The starting design was an antibody Fv modelled against a halobacterial output domain-containing protein from Halopelagius.

Target sequence: MMLDEEAEWDAVGRHRFDASDELDASLALSLGVDARRVSRRYGVDPEAAENLLATAREADTDLSVSLRIADREVKVDTDGVIAVRTDT

Starting design: VH: EVQLVESGGGLVQPGGSLRLSCAASGFTLSNSYIHWVRQAPGKGLEWVARINVSNGDTRYADSVKGRFTISADTSKNTAYLQMNSLRAEDTAVYYCAKDLTYNRNYLLAVWGQGTLVTVSS VL: DIQMTQSPSSLSASVGDRVTITCRASQDININNLDLLAWYQQKPGKAPKLLIYWGDLLQSGVPSRFSGSGSGTDFTLTISSLQPEDFATYYCQQYHSARFTFGQGTKVEIK

Folding the sequences together gives this model.
Amino acid sequence: MMLDEEAEWDAVGRHRFDASDELDASLALSLGVDARRVSRRYGVDPEAAENLLATAREADTDLSVSLRIADREVKVDTDGVIAVRTDT
Amino acid sequence: EVQLVESGGGLVQPGGSLRLSCAASGFTLSNSYIHWVRQAPGKGLEWVARINVSNGDTRYADSVKGRFTISADTSKNTAYLQMNSLRAEDTAVYYCAKDLTYNRNYLLAVWGQGTLVTVSS
Amino acid sequence: DIQMTQSPSSLSASVGDRVTITCRASQDININNLDLLAWYQQKPGKAPKLLIYWGDLLQSGVPSRFSGSGSGTDFTLTISSLQPEDFATYYCQQYHSARFTFGQGTKVEIK
């Protein structure tokens, strides 16, 4: 059993994959941070995450990607929901 | 199976008090938001109160603020609604509800079956 | 508080009909493209059941004939082909504010 299955998450925004804004802009807006701080120490960067999620959406596959942004753990799923972990 | 069961409803005079209980099973309350929602006979749904069980933060509808108190006892896995200074307009079925553990929804996904409170002389 | 206004208050329909219910919020209930609106179904004597969340996402176990649309202040619940078990009262709900509010409800009755 993965510990992440017991995690608590707050939805803080939503990225629309068929809109003009890129995922890093959606993340910056949703997290209230400068777009230059939308980077990761661990895992997939925002552009790679967007491409992966967009591909999963086209394949009708549920997927989520975890990112670390401004010392918070952040999750984005194939519905575009941006959530922040609250139990750390 | 995740369940919520309300109890403690009944007939009470105006100005009286009741305490409702919301017993949880199939999950632990400690990381949950628990809500009370009421429905007067033949009327729509009205949100009453919520508690963030993890930190004790509470919020109330204006119609009940100062008269009702929401609380939780994690050792009994039960939430409560203490209702004081009851009025005729408080007559309703009272539901407790839980939003989702993973917060994807911020929504009342699990509901009890309700308990009836009647405030009448 | 954010007022939620549903239309119509009631409607009569036959099995197989397309049913449309609207909900208007008194202010924008979108945060960062996340529409903080849900739809519930309630049958007599029963607790409400969640159908749609975040405006257009279908809760697990809800039939695909239910769909949500709209954004910002104007939202729609659609039942594409009404079934006998769909005769119920439907509520929209905003959770943009910590002080949740519901629409007044729309009763869907058999014609």

Binder residues are marked HC (heavy chain) or LC (light chain) and numbered sequentially along each chain; unmarked residues are the target's. Every binding outcome here comes from a predicted interface, so structures and outcomes alike were computed, not measured.

The Fv sat along the target strand from Trp9 to Arg14. LC Asn32 hydrogen-bonded to its backbone, LC Leu34 and LC Trp54 covered Ala11, and LC Asp56 formed salt bridges with Arg14 and Arg16. Near the strand's beginning, HC Tyr102 of CDR-H3 lay against Glu6, Ala7 and Trp9.

## Mutant 1: HC N103H/R104I, LC D56E

HC Asn103 grazed Glu8, Trp9 and Asp10, HC Arg104 brushed Ala11, and LC Asp56 paired with Arg14 and Arg16. The combination was predicted to be unfavorable for binding. No reliable pose emerged, so the cause stayed open.

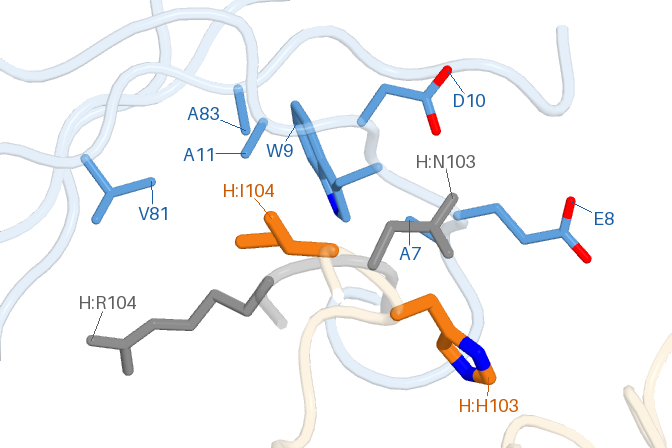
HC N103H/R104I near Trp9, Asp10 and Ala11, with old side chains gray, new ones orange and target residues blue. In every panel, a dashed line is a polar contact in that particular model; the discussion ignores those that don't recur across predictions.

## Mutant 2: HC Y102F, LC D56P

HC Tyr102 hydrogen-bonded to the Glu6 backbone, and LC Asp56 held the target arginines. The mutations probably left the binder binding less tightly, by the prediction. The Fv could not be placed confidently; losing either the hydroxyl or the carboxylate may have mattered.

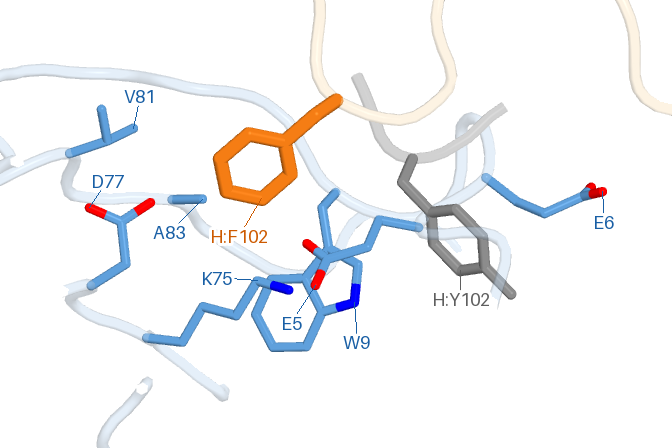
HC Y102F with Glu6, Trp9 and Lys75.

## Mutant 3: HC T101Y, LC N32L/N33Y

HC Thr101 skimmed Ala7, LC Asn32 bonded to the Val12 and Arg14 backbone, and LC Asn33 rested on Arg14. Compared with the running best, this mutant was predicted to reduce affinity. Its pose was uncertain, but leucine cannot make side-chain hydrogen bonds, a possible cost beside Val12.

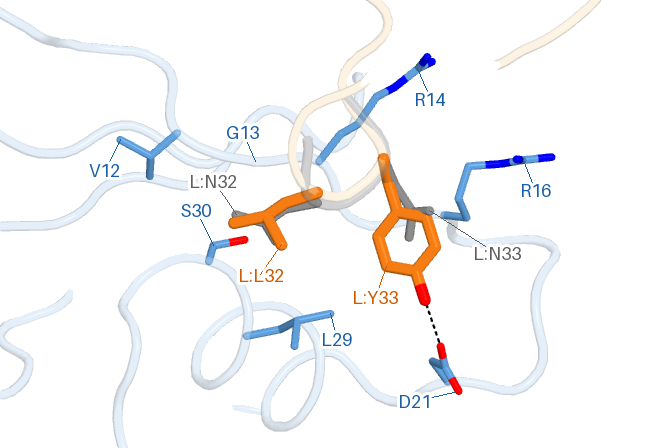
LC N32L/N33Y with Val12, Arg14 and Leu29.

## Mutant 4: HC N103Q, LC I31N

Both old residues made only glancing contact, HC Asn103 around Trp9 and LC Ile31 with Val12 and Gly13. The change seemed to hurt predicted binding. There was no dependable pose to explain why.

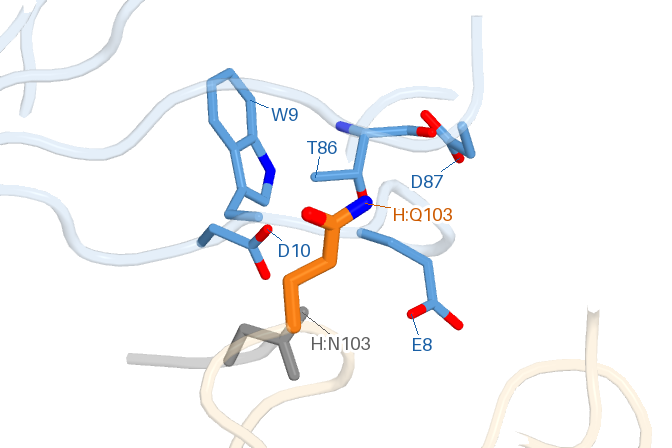
HC N103Q laid onto the earlier pose, near Glu8, Trp9 and Asp10.

## Mutant 5: HC R104D, LC D56F

HC Arg104 scarcely reached Ala11, while LC Asp56 engaged Arg14 and Arg16. The pair was computed to be unfavorable for binding. No clear placement resulted, though phenylalanine would presumably leave the target arginines short of a countercharge.

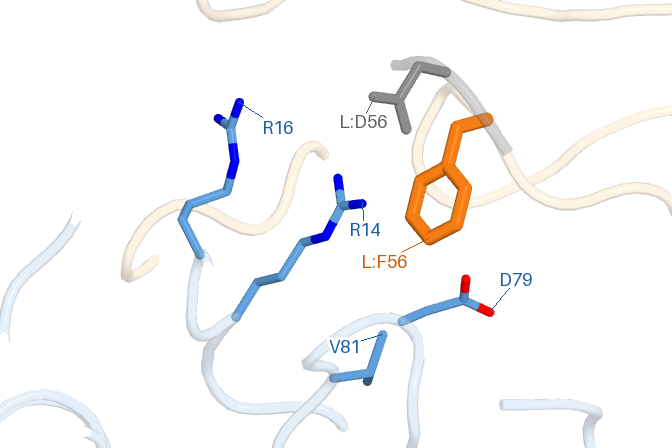
LC D56F with Arg14, Arg16 and Asp79.

## Mutant 6: HC N103D, LC I31V/N32P

HC Asn103 and LC Ile31 brushed the strand, whereas LC Asn32 bonded to it and leaned on helical Leu29 and Ser30. The modelled mutant probably bound less tightly. Its pose was unresolved. Proline lacks a backbone NH and may have disrupted pairing with Arg14.

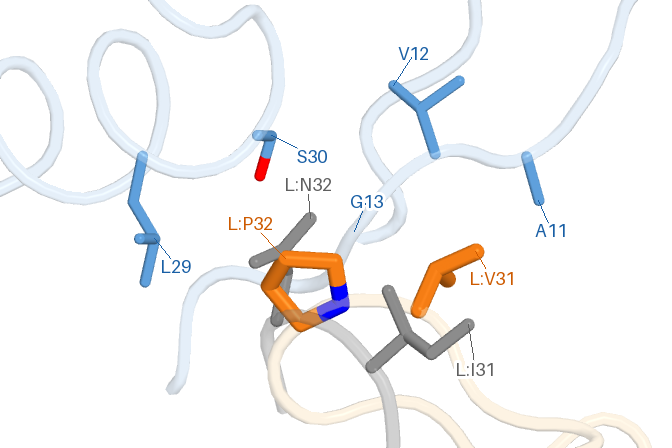
LC I31V/N32P with Val12, Gly13, Leu29 and Ser30.

## Mutant 7: HC Y106L, LC N33T

HC Tyr106 had no consistent target contact; LC Asn33 lay on Arg14 and bonded through its backbone to Arg16. Relative to the running best, affinity was predicted to fall. Without a trustworthy pose, altered loop shape is only a guess at the cause.

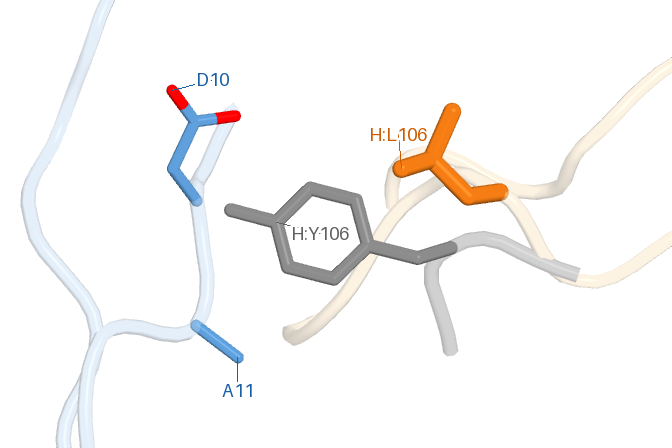
HC Y106L laid onto the earlier pose, with Asp10 and Ala11.

## Mutant 8: LC D35E/D56K

LC Asp35 was salt-bridged to Arg16, and LC Asp56 to both Arg14 and Arg16. The change appeared to hurt computed binding. No convincing pose was found, but a lysine facing arginines would plausibly be repelled.

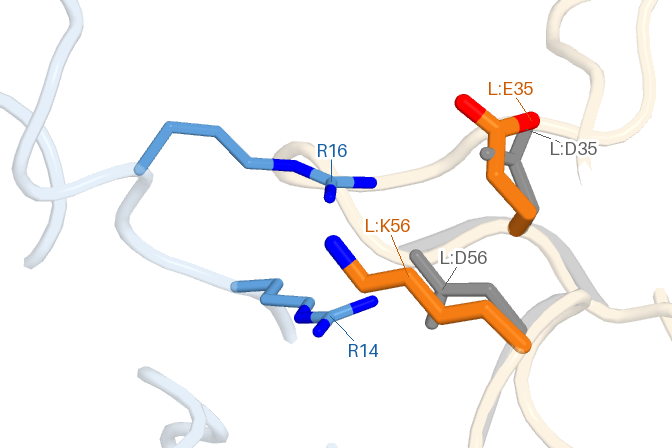
LC D35E/D56K laid onto the earlier pose, beside Arg14 and Arg16.

## Mutant 9: HC N31L/Y102W, LC D56T

HC Asn31 grazed Glu8, HC Tyr102 covered Glu6, Ala7 and Trp9, and LC Asp56 met the target arginines. The set was predicted to be unfavorable for binding, leaving the starting design as the running best. The pose was indeterminate; lost charge pairing was again one candidate cause.

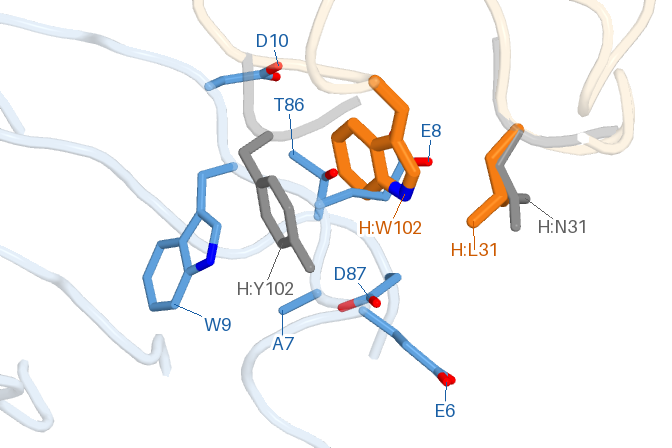
HC N31L/Y102W laid onto the earlier pose, near Glu6, Glu8 and Trp9.

## Mutant 10: HC N103I, LC L36H

HC Asn103 only skirted Glu8 through Asp10, and LC Leu36 made no lasting target contact. The mutations probably left the modelled binder binding more tightly, and both were carried forward.

The pose shifted, and HC Ile103 settled on Ala11. HC Arg104 gained a backbone hydrogen bond with Trp9 and a salt bridge with Asp10, and LC Asn33 bonded to the Arg14 backbone. LC Asp35 lost its bridge to Arg16, and LC Trp54 left Val81. Nonpolar packing may have seated CDR-H3 better, though neither mutation was tested alone.

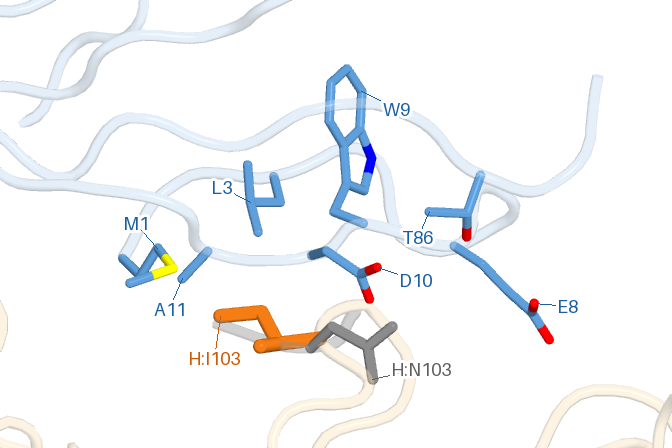
HC N103I with Trp9, Asp10 and Ala11.

## Mutant 11: HC S32G/I103H, LC I31V

HC Ile103 lay on Ala11, while HC Ser32 and LC Ile31 lacked steady target contacts. Compared with the running best, the mutant was predicted to enhance affinity, and it took over.

HC His103 rested on Val81, HC Gly32 brushed Glu8, and LC Val31 grazed Val12 and Gly13. HC Tyr102 gained packing against Trp9 and Ala83, and HC Asn105 bonded to the Trp9 backbone as HC Arg104 released Trp9 and Asp10. HC His103 and LC Val31 had each appeared in a losing mutant, so their value likely depended on context.

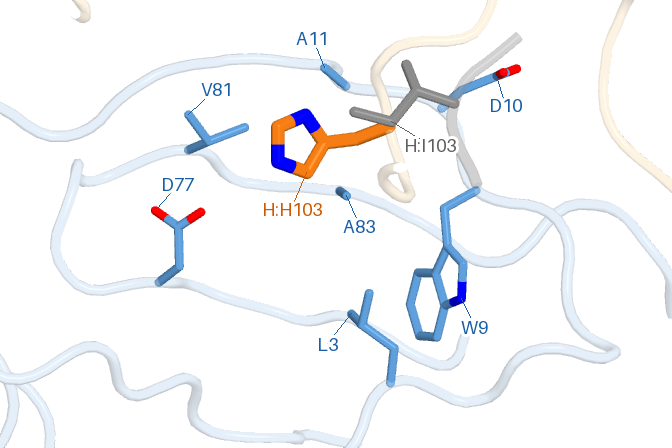
HC I103H with Trp9, Ala11 and Val81.

## Mutant 12: HC Y102W, LC N33R/L34N

HC Tyr102 now touched Leu3, Trp9, Lys75 and Ala83. LC Asn33 lay on Arg14, and LC Leu34 covered Ala11, Gly13 and Arg14. The change seemed to hurt predicted binding badly.

HC Trp102 traded Leu3 for Asp77, and LC Arg33 gained a salt bridge with Asp21 and a hydrogen bond to Ser26. However, LC Asn34 no longer reached Ala11, and HC Asn105 lost its bond to Trp9. Those losses along the strand may have outweighed the gains.

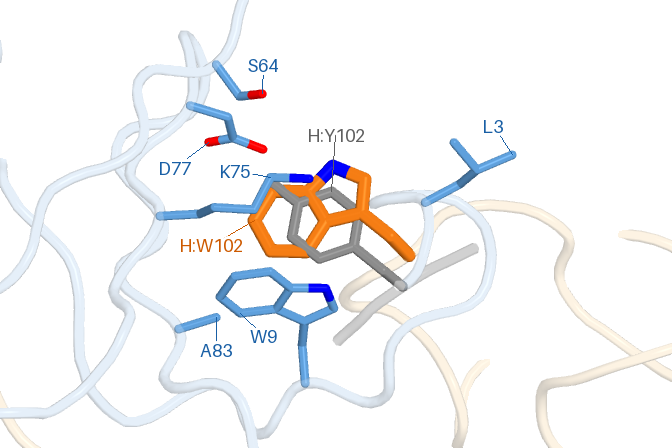
HC Y102W with Trp9, Lys75, Asp77 and Ala83.

## Mutant 13: HC R104Y/N105K, LC A98L

HC Asn105 bonded to the Trp9 backbone; HC Arg104 and LC Ala98 had no stable target partner. The set was predicted to be favorable for binding and became the running best.

HC Tyr104 covered Ala11, Val81 and Ala83 and hydrogen-bonded to Asp77. HC Lys105 paired with the Trp9 backbone, lay along Trp9 and Asp10, and bonded to Thr86. HC Thr101 gained bonds to the Ala7 and Trp9 backbone, while HC Tyr102 left Trp9 and Lys75, and HC Ser54 lost its bond to Glu8. LC Leu98 stayed unengaged. Tyrosine plausibly suited this nonpolar patch with an acidic rim, but the credit belongs to the whole set.

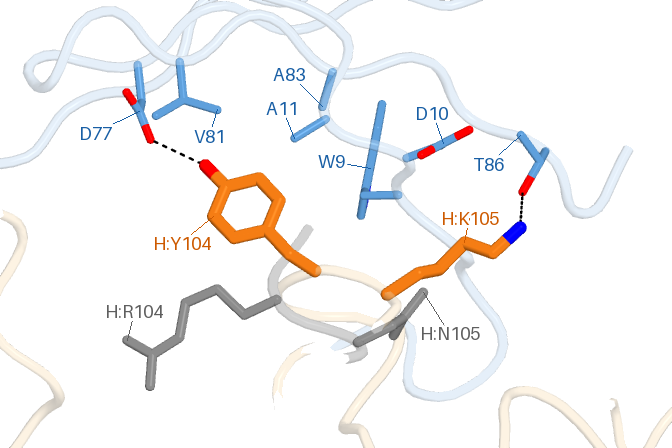
HC R104Y/N105K with Trp9, Ala11, Asp77, Val81 and Thr86.

## Mutant 14: HC N31S/L100K/Y102R

HC Asn31 bonded to the Glu6 backbone and touched Glu8, HC Tyr102 lay on Glu5 and paired with the Ala7 backbone, and HC Leu100 had no regular target contact. The modelled mutant probably bound far less tightly.

HC Ser31 merely grazed Glu6, HC Lys100 found no partner, and HC Arg102 contacted Glu5 and Glu6 without the Ala7 pairing. HC Thr101 lost its hold on Ala7 through Trp9. That loosening likely outweighed gains such as a salt bridge from HC Lys105 to Asp10.

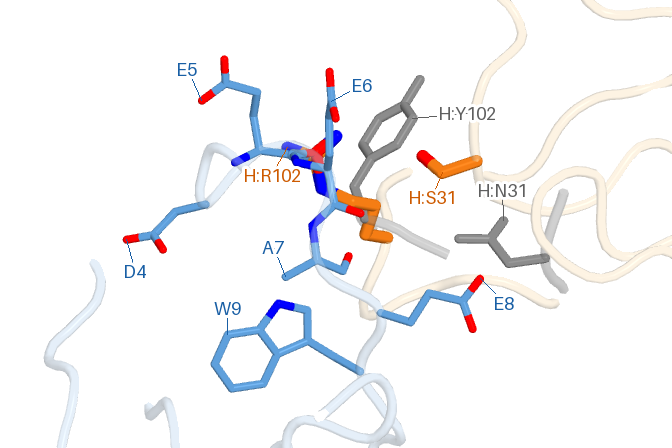
HC N31S/Y102R with Glu5, Glu6, Ala7 and Glu8.

## Mutant 15: HC Y102R, LC D35N

HC Tyr102 engaged Glu5 and Ala7, while LC Asp35 only brushed Arg16. Against the running best, the pair was predicted to reduce affinity. HC Arg102 kept no steady contact, LC Asn35 still brushed Arg16, and LC Leu34 added Val12. As in mutant 14, the Ala7 pairing vanished, suggesting that arginine fitted this acidic loop poorly despite its charge.

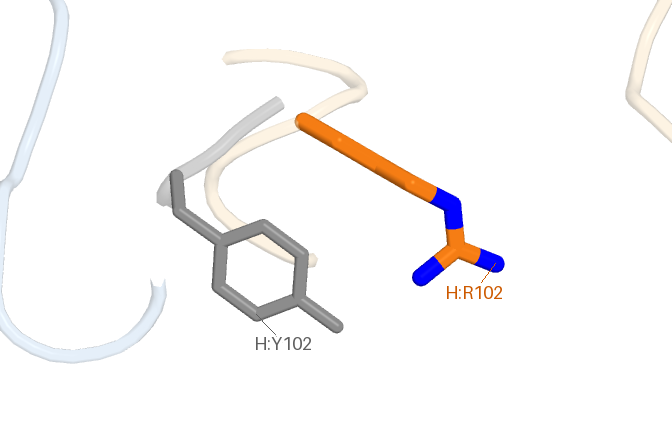
HC Y102R, with the old binder laid onto the new pose and no target residue near enough to draw.

## What the target wants

The overall best was mutant 13, carrying HC S32G/N103H/R104Y/N105K and LC I31V/L36H/A98L relative to the start. Its predicted binding was far better than the starting design's, and its interface was modelled with moderate confidence.

Final design: VH: EVQLVESGGGLVQPGGSLRLSCAASGFTLSNGYIHWVRQAPGKGLEWVARINVSNGDTRYADSVKGRFTISADTSKNTAYLQMNSLRAEDTAVYYCAKDLTYHYKYLLAVWGQGTLVTVSS VL: DIQMTQSPSSLSASVGDRVTITCRASQDINVNNLDHLAWYQQKPGKAPKLLIYWGDLLQSGVPSRFSGSGSGTDFTLTISSLQPEDFATYYCQQYHSLRFTFGQGTKVEIK

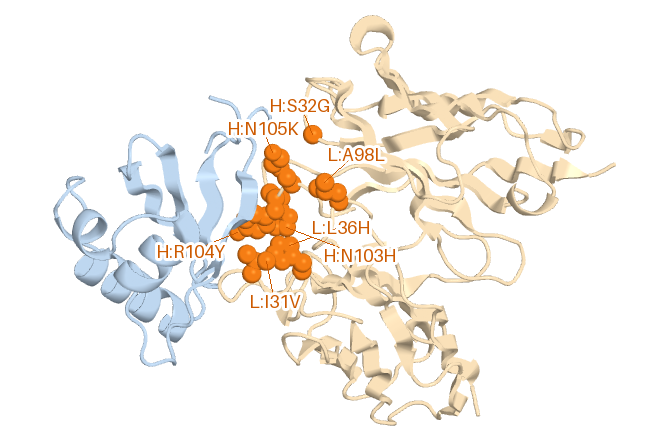
The final complex, with the target pale blue, the binder pale orange and side chains that differ from the start as orange spheres.

The predictions favored backbone hydrogen bonding along the target, with HC Thr101, HC Tyr102 and HC Lys105 at Ala7 and Trp9, and LC Asn32 and LC Asn33 at Val12 through Arg16. They also favored tyrosine at HC 104 over Ala11, Val81 and Ala83, leucine at LC 34 against the strand, aspartate at LC 56 facing Arg14, and small or polar residues at HC 30–32 beside Glu6 and Glu8.

They disfavored every mutant that replaced HC Tyr102, LC Asp56 or LC residues 32–34, and new salt bridges did not compensate where strand contacts were lost. Because mutations always came in groups, these single-position preferences remain inferences.